# Side chain by side chain: a minibinder for a mycobacterial acetyltransferase

The target was an acetyltransferase from Mycobacteriaceae.

Target sequence: MSSGTQLDRTGAATSVTEHPDRFTIDVDGKTVGLADYHDRDGRRIFPHTEVQPQYRGRGLATILIAEALRSTRAAGLRIVPTCWMVAEYIDKHPEYADITDR

Starting binder sequence: DRRRYERFFRFYRRVYFYYRRYFGREEAEMLLYEELWRHFRYDNRLLYYLMRRLTRELGINLFRF

Modelled complex:
């Protein structure tokens, strides 16, 4: 079951799902983006985030990363943003700065 | 522009040192190269800039890949 219902910029409902090694985002039953992660030593490392090209510009990466980081904080883990997209999100959302490894 | 290039350089320099906490030099180089390629493979000027500068500043060799 997805954590909360959020709409993308077109008004389409999104669903973010946590898997053992990644978060995925679905629109209309189709997985259209992912954020990979590996947990190590109390830290969640995010080396790769992507959204399919035809789905870009709808805010989907922001929704996906927001949920991934919310879940990471709720799990008591620190954040290691080794991909640029997650690092940029954190720069814009300083509430995660104190749990981000730099 | 050059400010954006500098921001990317500083970010990937930190990524290298993070990987060195857990990996040897050659494995950290490989992981850094893979991340750079994934994000910049369609911008050869920026990719080459980052690879060259990171190689020089970190004393590593990103061009073996």
């Amino acid at each position: 079951m997805s954590s909360g219902t959020q709409l993308d910029r077109t008004g389409a409902a999104t669903s973010v799902t946590e898997h053992p090694d990644r978060f995925t985002i679905d629109v209309d039953g189709k997985t259209v983006g992912l954020a990979d992660y590996h947990d190590r030593d109390g830290r969640r490392i995010f080396p790769h985030t992507e959204v399919q090209p035809q789905y870009r510009g709808r805010g989907l990466a922001t929704i996906l990363i927001a949920e991934a980081l919310r879940s990471t904080r709720a799990a008591g883990l620190r954040i290691v943003p080794t991909c640029w997209m997650v690092a940029e999100y954190i720069d814009k959302h300083p509430e995660y700065a104190d749990i981000t490894d730099r | 522009d050059r400010r954006r290039y500098e921001r990317f350089f500083r970010f990937y320099r930190r990524v290298y040192f993070y990987y060195r906490r857990y990996f040897g030099r050659e494995e950290a180089e490989m992981l850094l190269y893979e991340e750079l390629w994934r994000h910049f493979r369609y911008d050869n000027r920026l990719l080459y800039y980052l690879m060259r500068r990171l190689t020089r500043e970190l004393g590593i060799n990103l061009f073996r890949f």

All structures and changes in binding described here were predicted by computation, and none was measured.

## The first helix, around Phe11

Round 1 made three swaps in the binder: Phe11 to Trp, Glu35 to Trp and Arg38 to His. Phe11 had nestled against the target's Pro81, Thr82, Cys83, Trp84 and Ala87. On the binder's second helix, Glu35 had touched target Cys83, and Arg38 had hydrogen-bonded to target His48. Predicted affinity fell, so the starting design remained the running best. The variant could not be placed reliably on the target, and no single swap could be blamed.

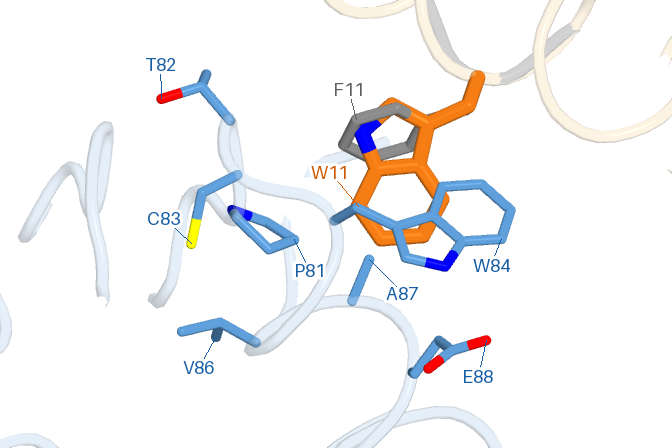
Phe11 to Trp, overlaid on the earlier pose near Thr82 and Trp84, with the old side chain gray, the new one orange and the target's residues blue. Only one of the repeated predictions is pictured each time, with dashes for its possible hydrogen bonds; the text goes by what most predictions agree on, which may be fewer bonds.

In round 2, Arg7 to Phe and Tyr18 to Leu accompanied Phe11 to Gly. Arg7 had rested on target Trp84, and Tyr18 on target Val80. The modelled interaction got weaker, and the binder's position was uncertain. Glycine would vacate the space Phe11 filled and tends to loosen helices, though its effect was not isolated.

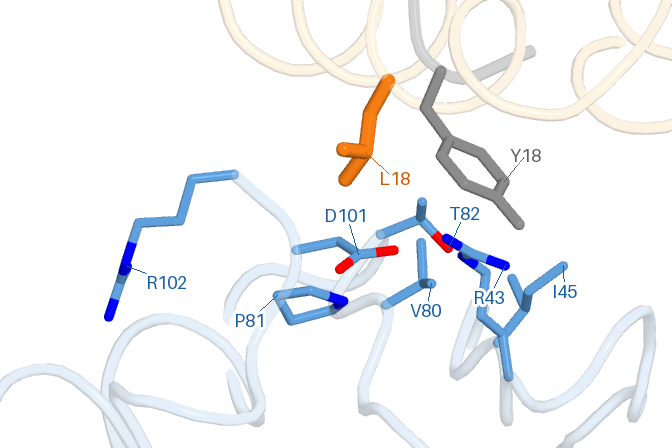
Tyr18 to Leu beside target Val80, Thr82 and Arg102.

Round 3 combined Phe11 to Tyr, Tyr12 to Phe and Tyr18 to Arg. Unlike the well-seated Phe11, Tyr12 had only grazed target Trp84. Predicted affinity dropped, with no dependable structure to show why.

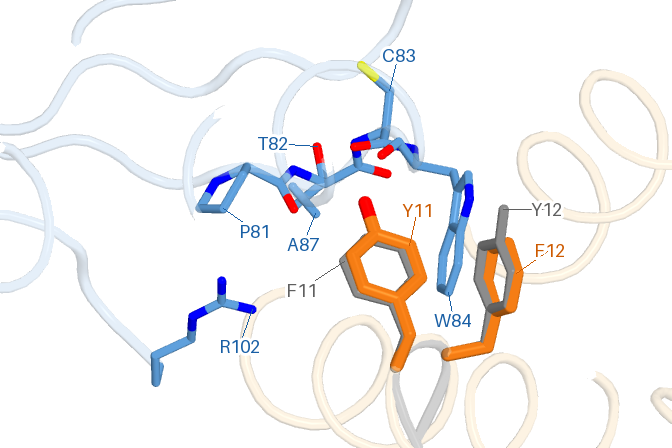
Phe11 to Tyr and Tyr12 to Phe, overlaid on the earlier pose near target Cys83 and Trp84.

Round 4 tested Phe11 to Tyr alone, adding a hydroxyl to the ring that lay along target Pro81 through Trp84. The result was a weaker modelled interaction. The new contacts could not be established, but a hydroxyl is costly to bury without a partner, and this patch may have had no room for one.

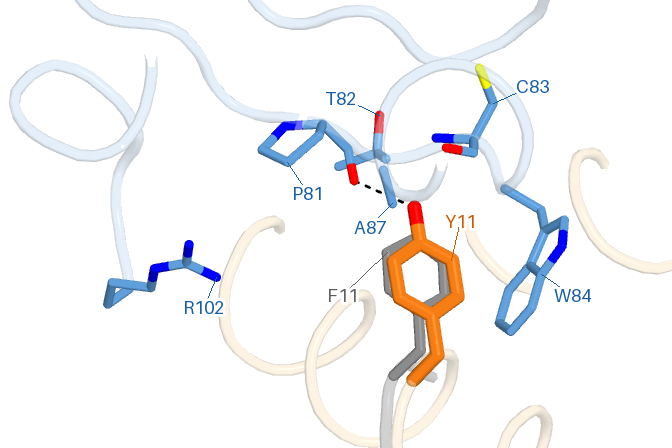
Phe11 to Tyr among target Pro81, Trp84 and Ala87.

Round 5 put a smaller side chain at the same patch, with Phe11 to Val. Predicted affinity fell, again without a trustworthy pose. Valine is hydrophobic but short and less comfortable in a helix. Together with round 4, this suggested that the site preferred a full-sized, nonpolar ring.

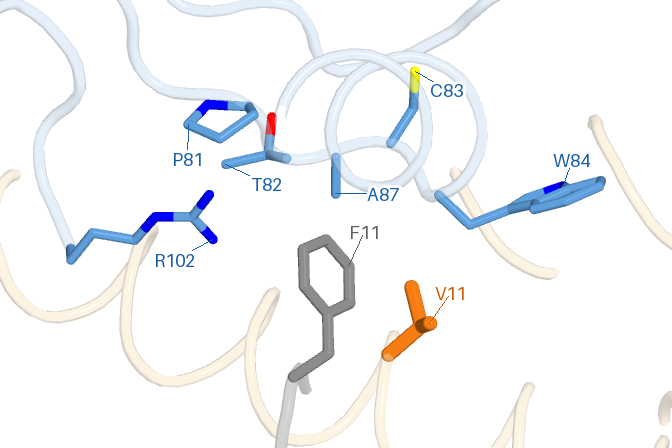
Phe11 to Val facing target Thr82, Cys83 and Trp84.

Phe8 to Tyr, Phe11 to Tyr and Val15 to Ala made up round 6. Phe8 had leaned on target Trp84, and Val15 on target Thr82. The modelled interaction weakened, and no clear binding arrangement emerged. Since Tyr11 was unfavorable by itself, the round said little about the other two swaps.

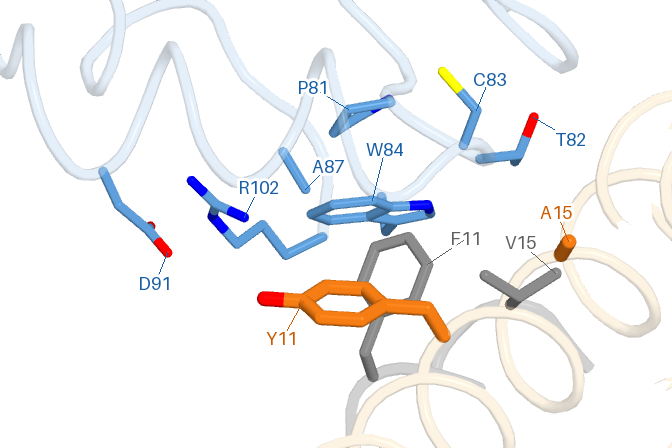
Phe11 to Tyr and Val15 to Ala near target Thr82 and Trp84.

## Further along the first helix

Round 7 changed Tyr18 to Ile, replacing the ring that had lain against target Val80. Predicted affinity rose sharply, and the variant became the running best.

Ile18 sat against the target's Thr82 and Arg102. Nearby, binder Arg21 gained a hydrogen bond to the backbone of target Arg102, while binder Tyr22 traded its packing against target Arg40 for packing and a hydrogen bond with target Arg43. Binder Glu35 left target Cys83. A compact hydrophobic side chain probably let the helix settle better than the long tyrosine had.

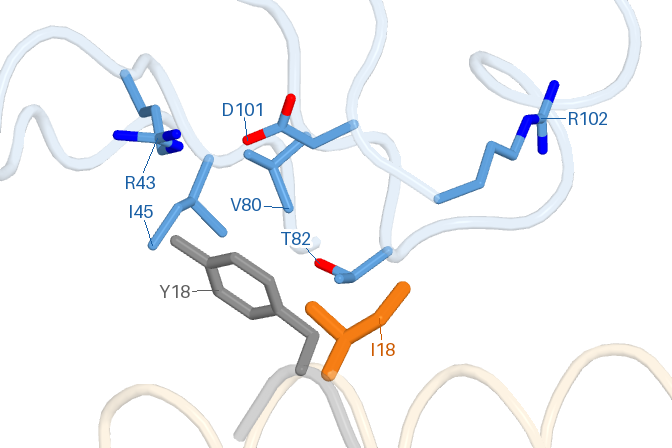
Tyr18 to Ile among target Val80, Thr82 and Arg102.

With Ile18 carried forward, round 8 added Phe11 to Thr, Phe23 to Trp and Arg38 to Asn. Phe11 had still covered the patch around target Trp84, and Phe23 had just brushed target Arg40. Arg38 had lain against target His48, now with a salt bridge to target Asp36. The modelled interaction became much weaker, and the pose was unresolved. Losing the ring at 11 or the charge at 38 could each have contributed.

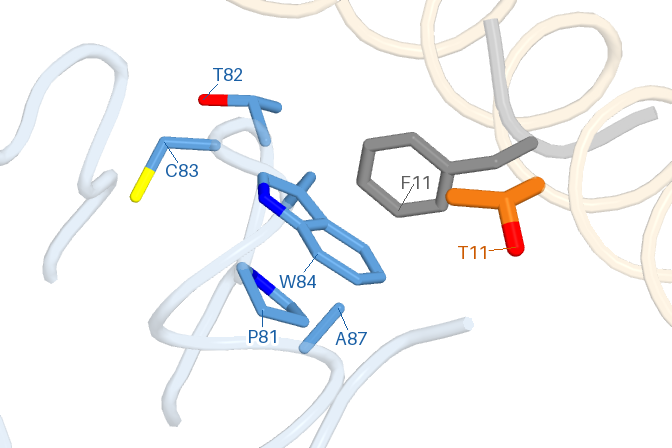
Phe11 to Thr beside target Cys83, Trp84 and Ala87.

## The second helix and target His48

Round 9 reversed a charge with Glu35 to Lys. In the running best, Glu35 had rested against target His48 and hydrogen-bonded to it. Predicted affinity fell steeply.

The binder shifted, and Lys35 bonded instead to the backbone of target Pro47 and Thr82. Binder Arg7 gained a salt bridge to target Asp91, but binder Tyr19 lost its hold on target Thr82, and Ile18 parted from target Arg102. The new polar contacts apparently did not repay the loss of the original arrangement.

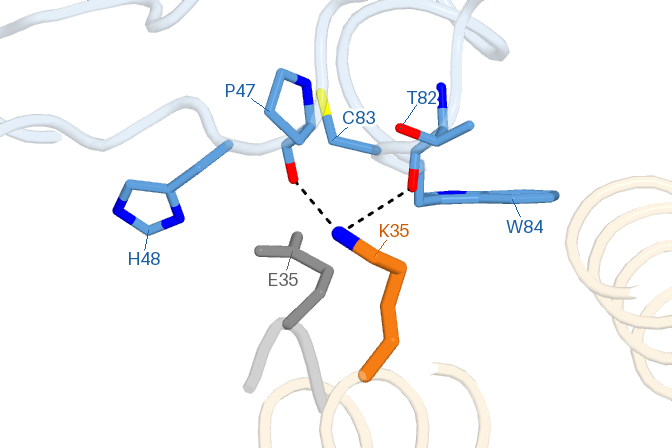
Glu35 to Lys near target Pro47, His48 and Thr82.

In round 10, Arg38 to Met replaced the side chain that had paired with target Asp36 and lain along target His48. This left the modelled interaction far weaker. Met38 still touched His48 but could not form the salt bridge, which suggested that the charge mattered beyond the packing. Contacts also changed elsewhere, with binder Ile18 and Arg21 both letting go of target Arg102.

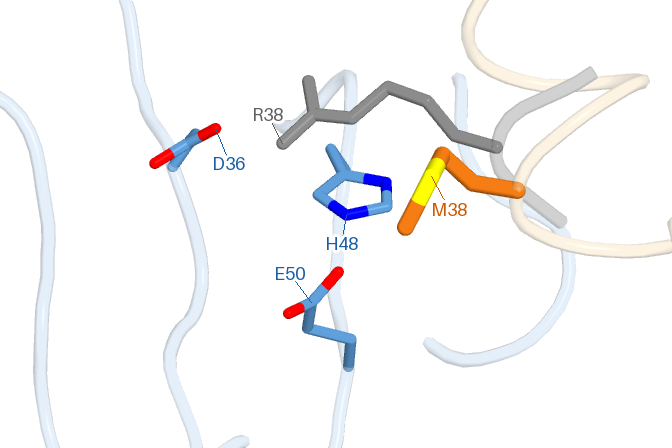
Arg38 to Met with target Asp36, His48 and Glu50.

## Where the two helices meet

Round 11 swapped Tyr22 to Leu near the end of the first helix. The tyrosine had packed against target Arg43 and hydrogen-bonded to it, while its backbone bonded to target Arg40. The modelled interaction got stronger, and Leu22 joined Ile18 in the running best.

Leucine kept the backbone bond and settled against target Ile45. At target Arg102, binder Arg21 lost its hydrogen bond and binder Arg14 moved into contact despite their like charges. A good hydrophobic fit with Ile45 was plausibly worth more than hydrogen bonds for which water could compete.

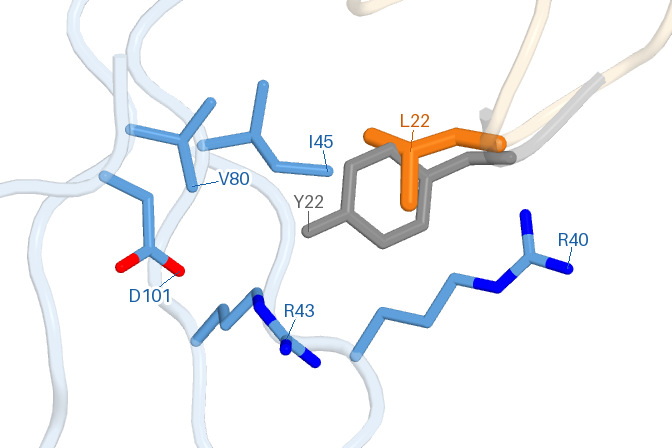
Tyr22 to Leu beside target Arg40, Arg43 and Ile45.

Round 12 tried Met30 to Arg, at a second-helix position with no lasting contact with the target. Predicted affinity was essentially unchanged, and the swap was not kept. Arginine found no steady partner either, as would be expected of a position outside the interface.

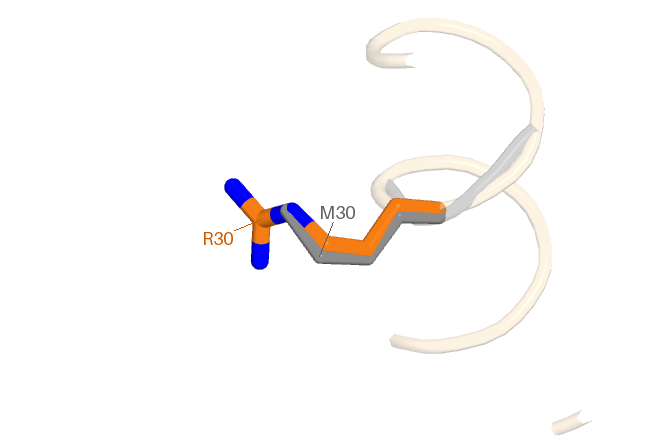
Met30 to Arg, with no target residue close enough to be drawn.

## Across the face of both helices

Round 13 changed Glu35 to Tyr, again replacing a hydrogen-bond partner of target His48. A large fall in predicted affinity followed. Tyr35 lay against target Pro47 and His48 without making that bond. Binder Leu22 also lost its backbone bond to target Arg40, and binder His39 lost touch with target Met85. Both lysine and tyrosine had now given up the His48 bond, making it a likely reason that glutamate suited this spot.

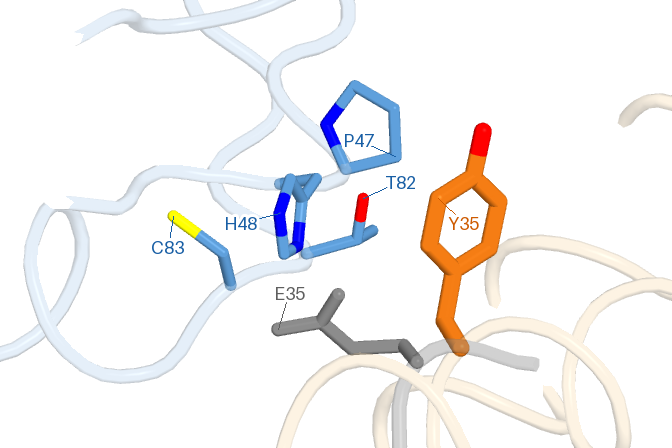
Glu35 to Tyr next to target Pro47 and His48.

Round 14 brought together Tyr19 to Ala, Arg21 to Trp and Phe23 to Tyr. Tyr19 had pressed against target Thr82 and hydrogen-bonded to it, Arg21 had skimmed target Arg102, and Phe23 had contacted target Arg40 and Ile45. The modelled interaction weakened greatly.

Ala19 made no steady contact, and its neighbor Ile18 also came away from target Thr82. Trp21 hardly reached target Arg43, while Tyr23 gained a hydrogen bond to target His38. Uncovering Thr82 was a plausible cause, although these swaps were never tested separately.

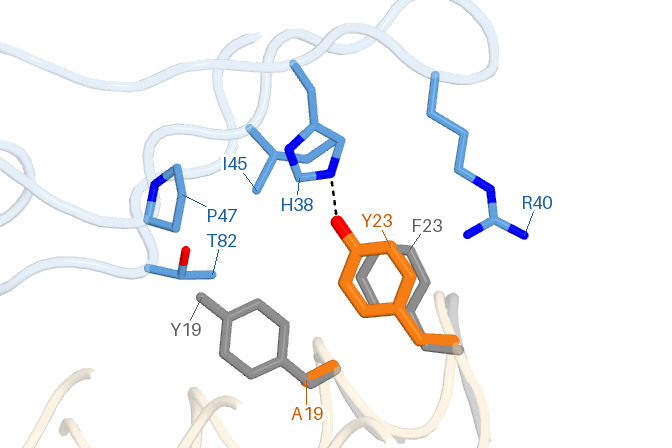
Phe23 to Tyr and Tyr19 to Ala near target His38, Arg40 and Thr82.

Round 15 combined Arg21 to Asp, Met30 to Arg and Trp37 to Gln. Of the old residues, only Arg21 had even a glancing contact, with target Arg102. Predicted affinity rose, and all three swaps entered the running best.

None of the new side chains touched the target steadily, so direct contacts did not explain the gain. Elsewhere, binder Arg41 formed a salt bridge with target Glu50, and binder His39 left target Met85. An acid at 21 may have eased repulsion from the nearby target arginines. Met30 to Arg had been neutral alone, but the other two swaps could not be disentangled.

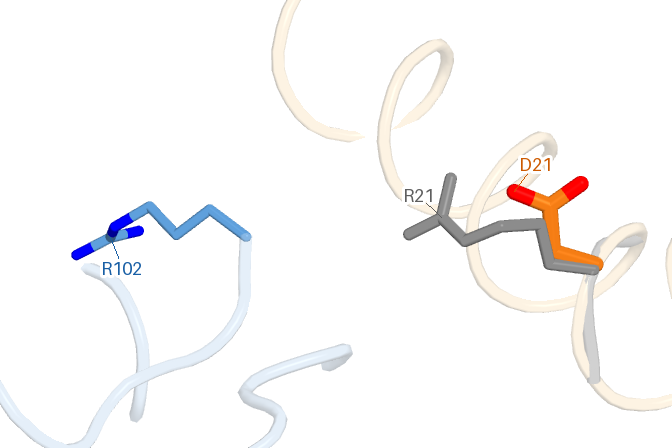
Arg21 to Asp shown with target Arg102.

In round 16, Ile18 to Leu reshaped the side chain lying against target Thr82 and Arg102. The modelled interaction held about level, so Ile18 stayed. Leucine kept the Thr82 contact and touched target Asp101 in place of Arg102. Either medium-sized aliphatic residue seemed to fit, hinting that Leu18 had not been the problem in round 2, although the surrounding sequence differed.

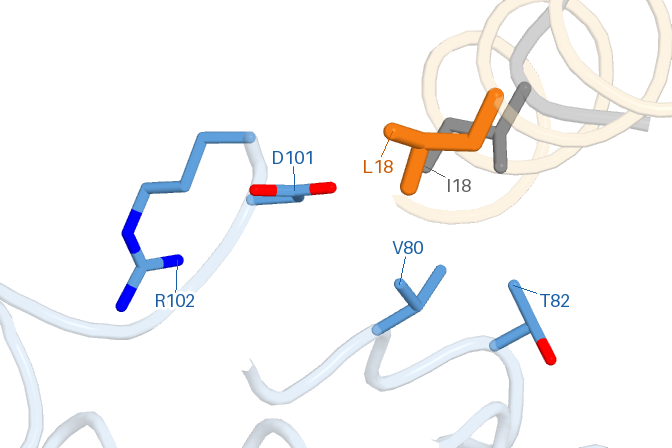
Ile18 to Leu among target Thr82, Asp101 and Arg102.

Round 17 changed His39 to Asn, removing a second-helix ring that had rested on target Trp84. Predicted affinity fell a long way. Asn39 hydrogen-bonded to target His48 instead, and binder Arg7 also lost contact with Trp84. The small amide probably could not cover the tryptophan's broad surface as histidine had.

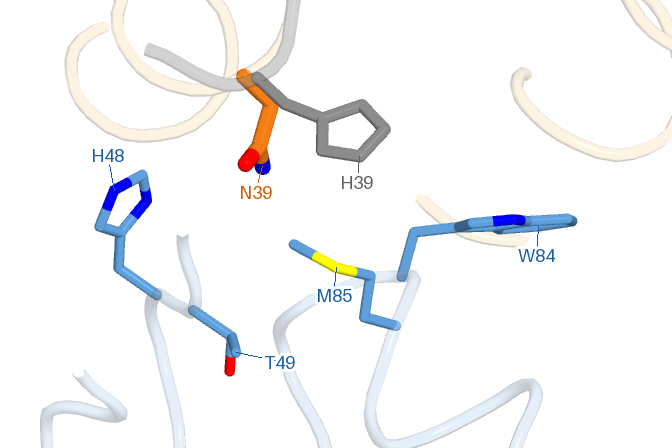
His39 to Asn near target His48, Trp84 and Met85.

## The interface as a whole

The best design overall came from round 15, with a predicted affinity far above that of the start. It carried Tyr18 to Ile, Arg21 to Asp, Tyr22 to Leu, Met30 to Arg and Trp37 to Gln.

Final binder sequence: DRRRYERFFRFYRRVYFIYRDLFGREEAERLLYEELQRHFRYDNRLLYYLMRRLTRELGINLFRF

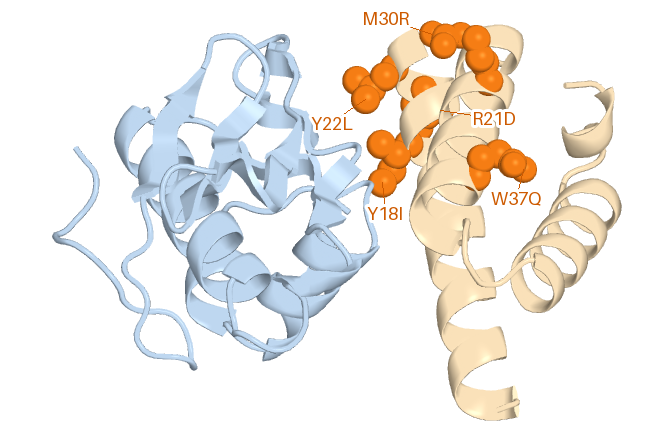
The whole final complex, with the target pale blue, the binder pale orange and the side chains that differ from the start as orange spheres.

The predictions favored a binder that covered the target from Thr82 to Trp84. Phe11 lay at the center of that patch, and every variant that replaced it fared worse. Binder Arg7, Phe8 and His39 surrounded target Trp84, with the ring at 39 preferred over a small amide. Binder Val15 and Tyr19 met target Thr82, the tyrosine adding a hydrogen bond. Further along the helix, aliphatic side chains did better than tyrosine: Ile or Leu at 18 against target Thr82, and Leu at 22 against target Ile45.

Around target His48, the predictions favored specific polar residues: glutamate at binder position 35 for its hydrogen bond, and arginine at 38. The salt bridge from Arg38 to target Asp36 appeared in an intermediate design but not in the final one, so its role was less certain. Binder Arg41 paired with target Glu50, while position 30 accepted either Met or Arg.

The changes to avoid, by these predictions, were shrinking Phe11 or giving it a hydroxyl, putting Lys or Tyr at 35, replacing Arg38 with a neutral residue, and stripping cover from target Thr82 or Trp84. Several variants gained a hydrogen bond and still lost predicted affinity, so a new bond was a poor reason to give up the contacts already in place.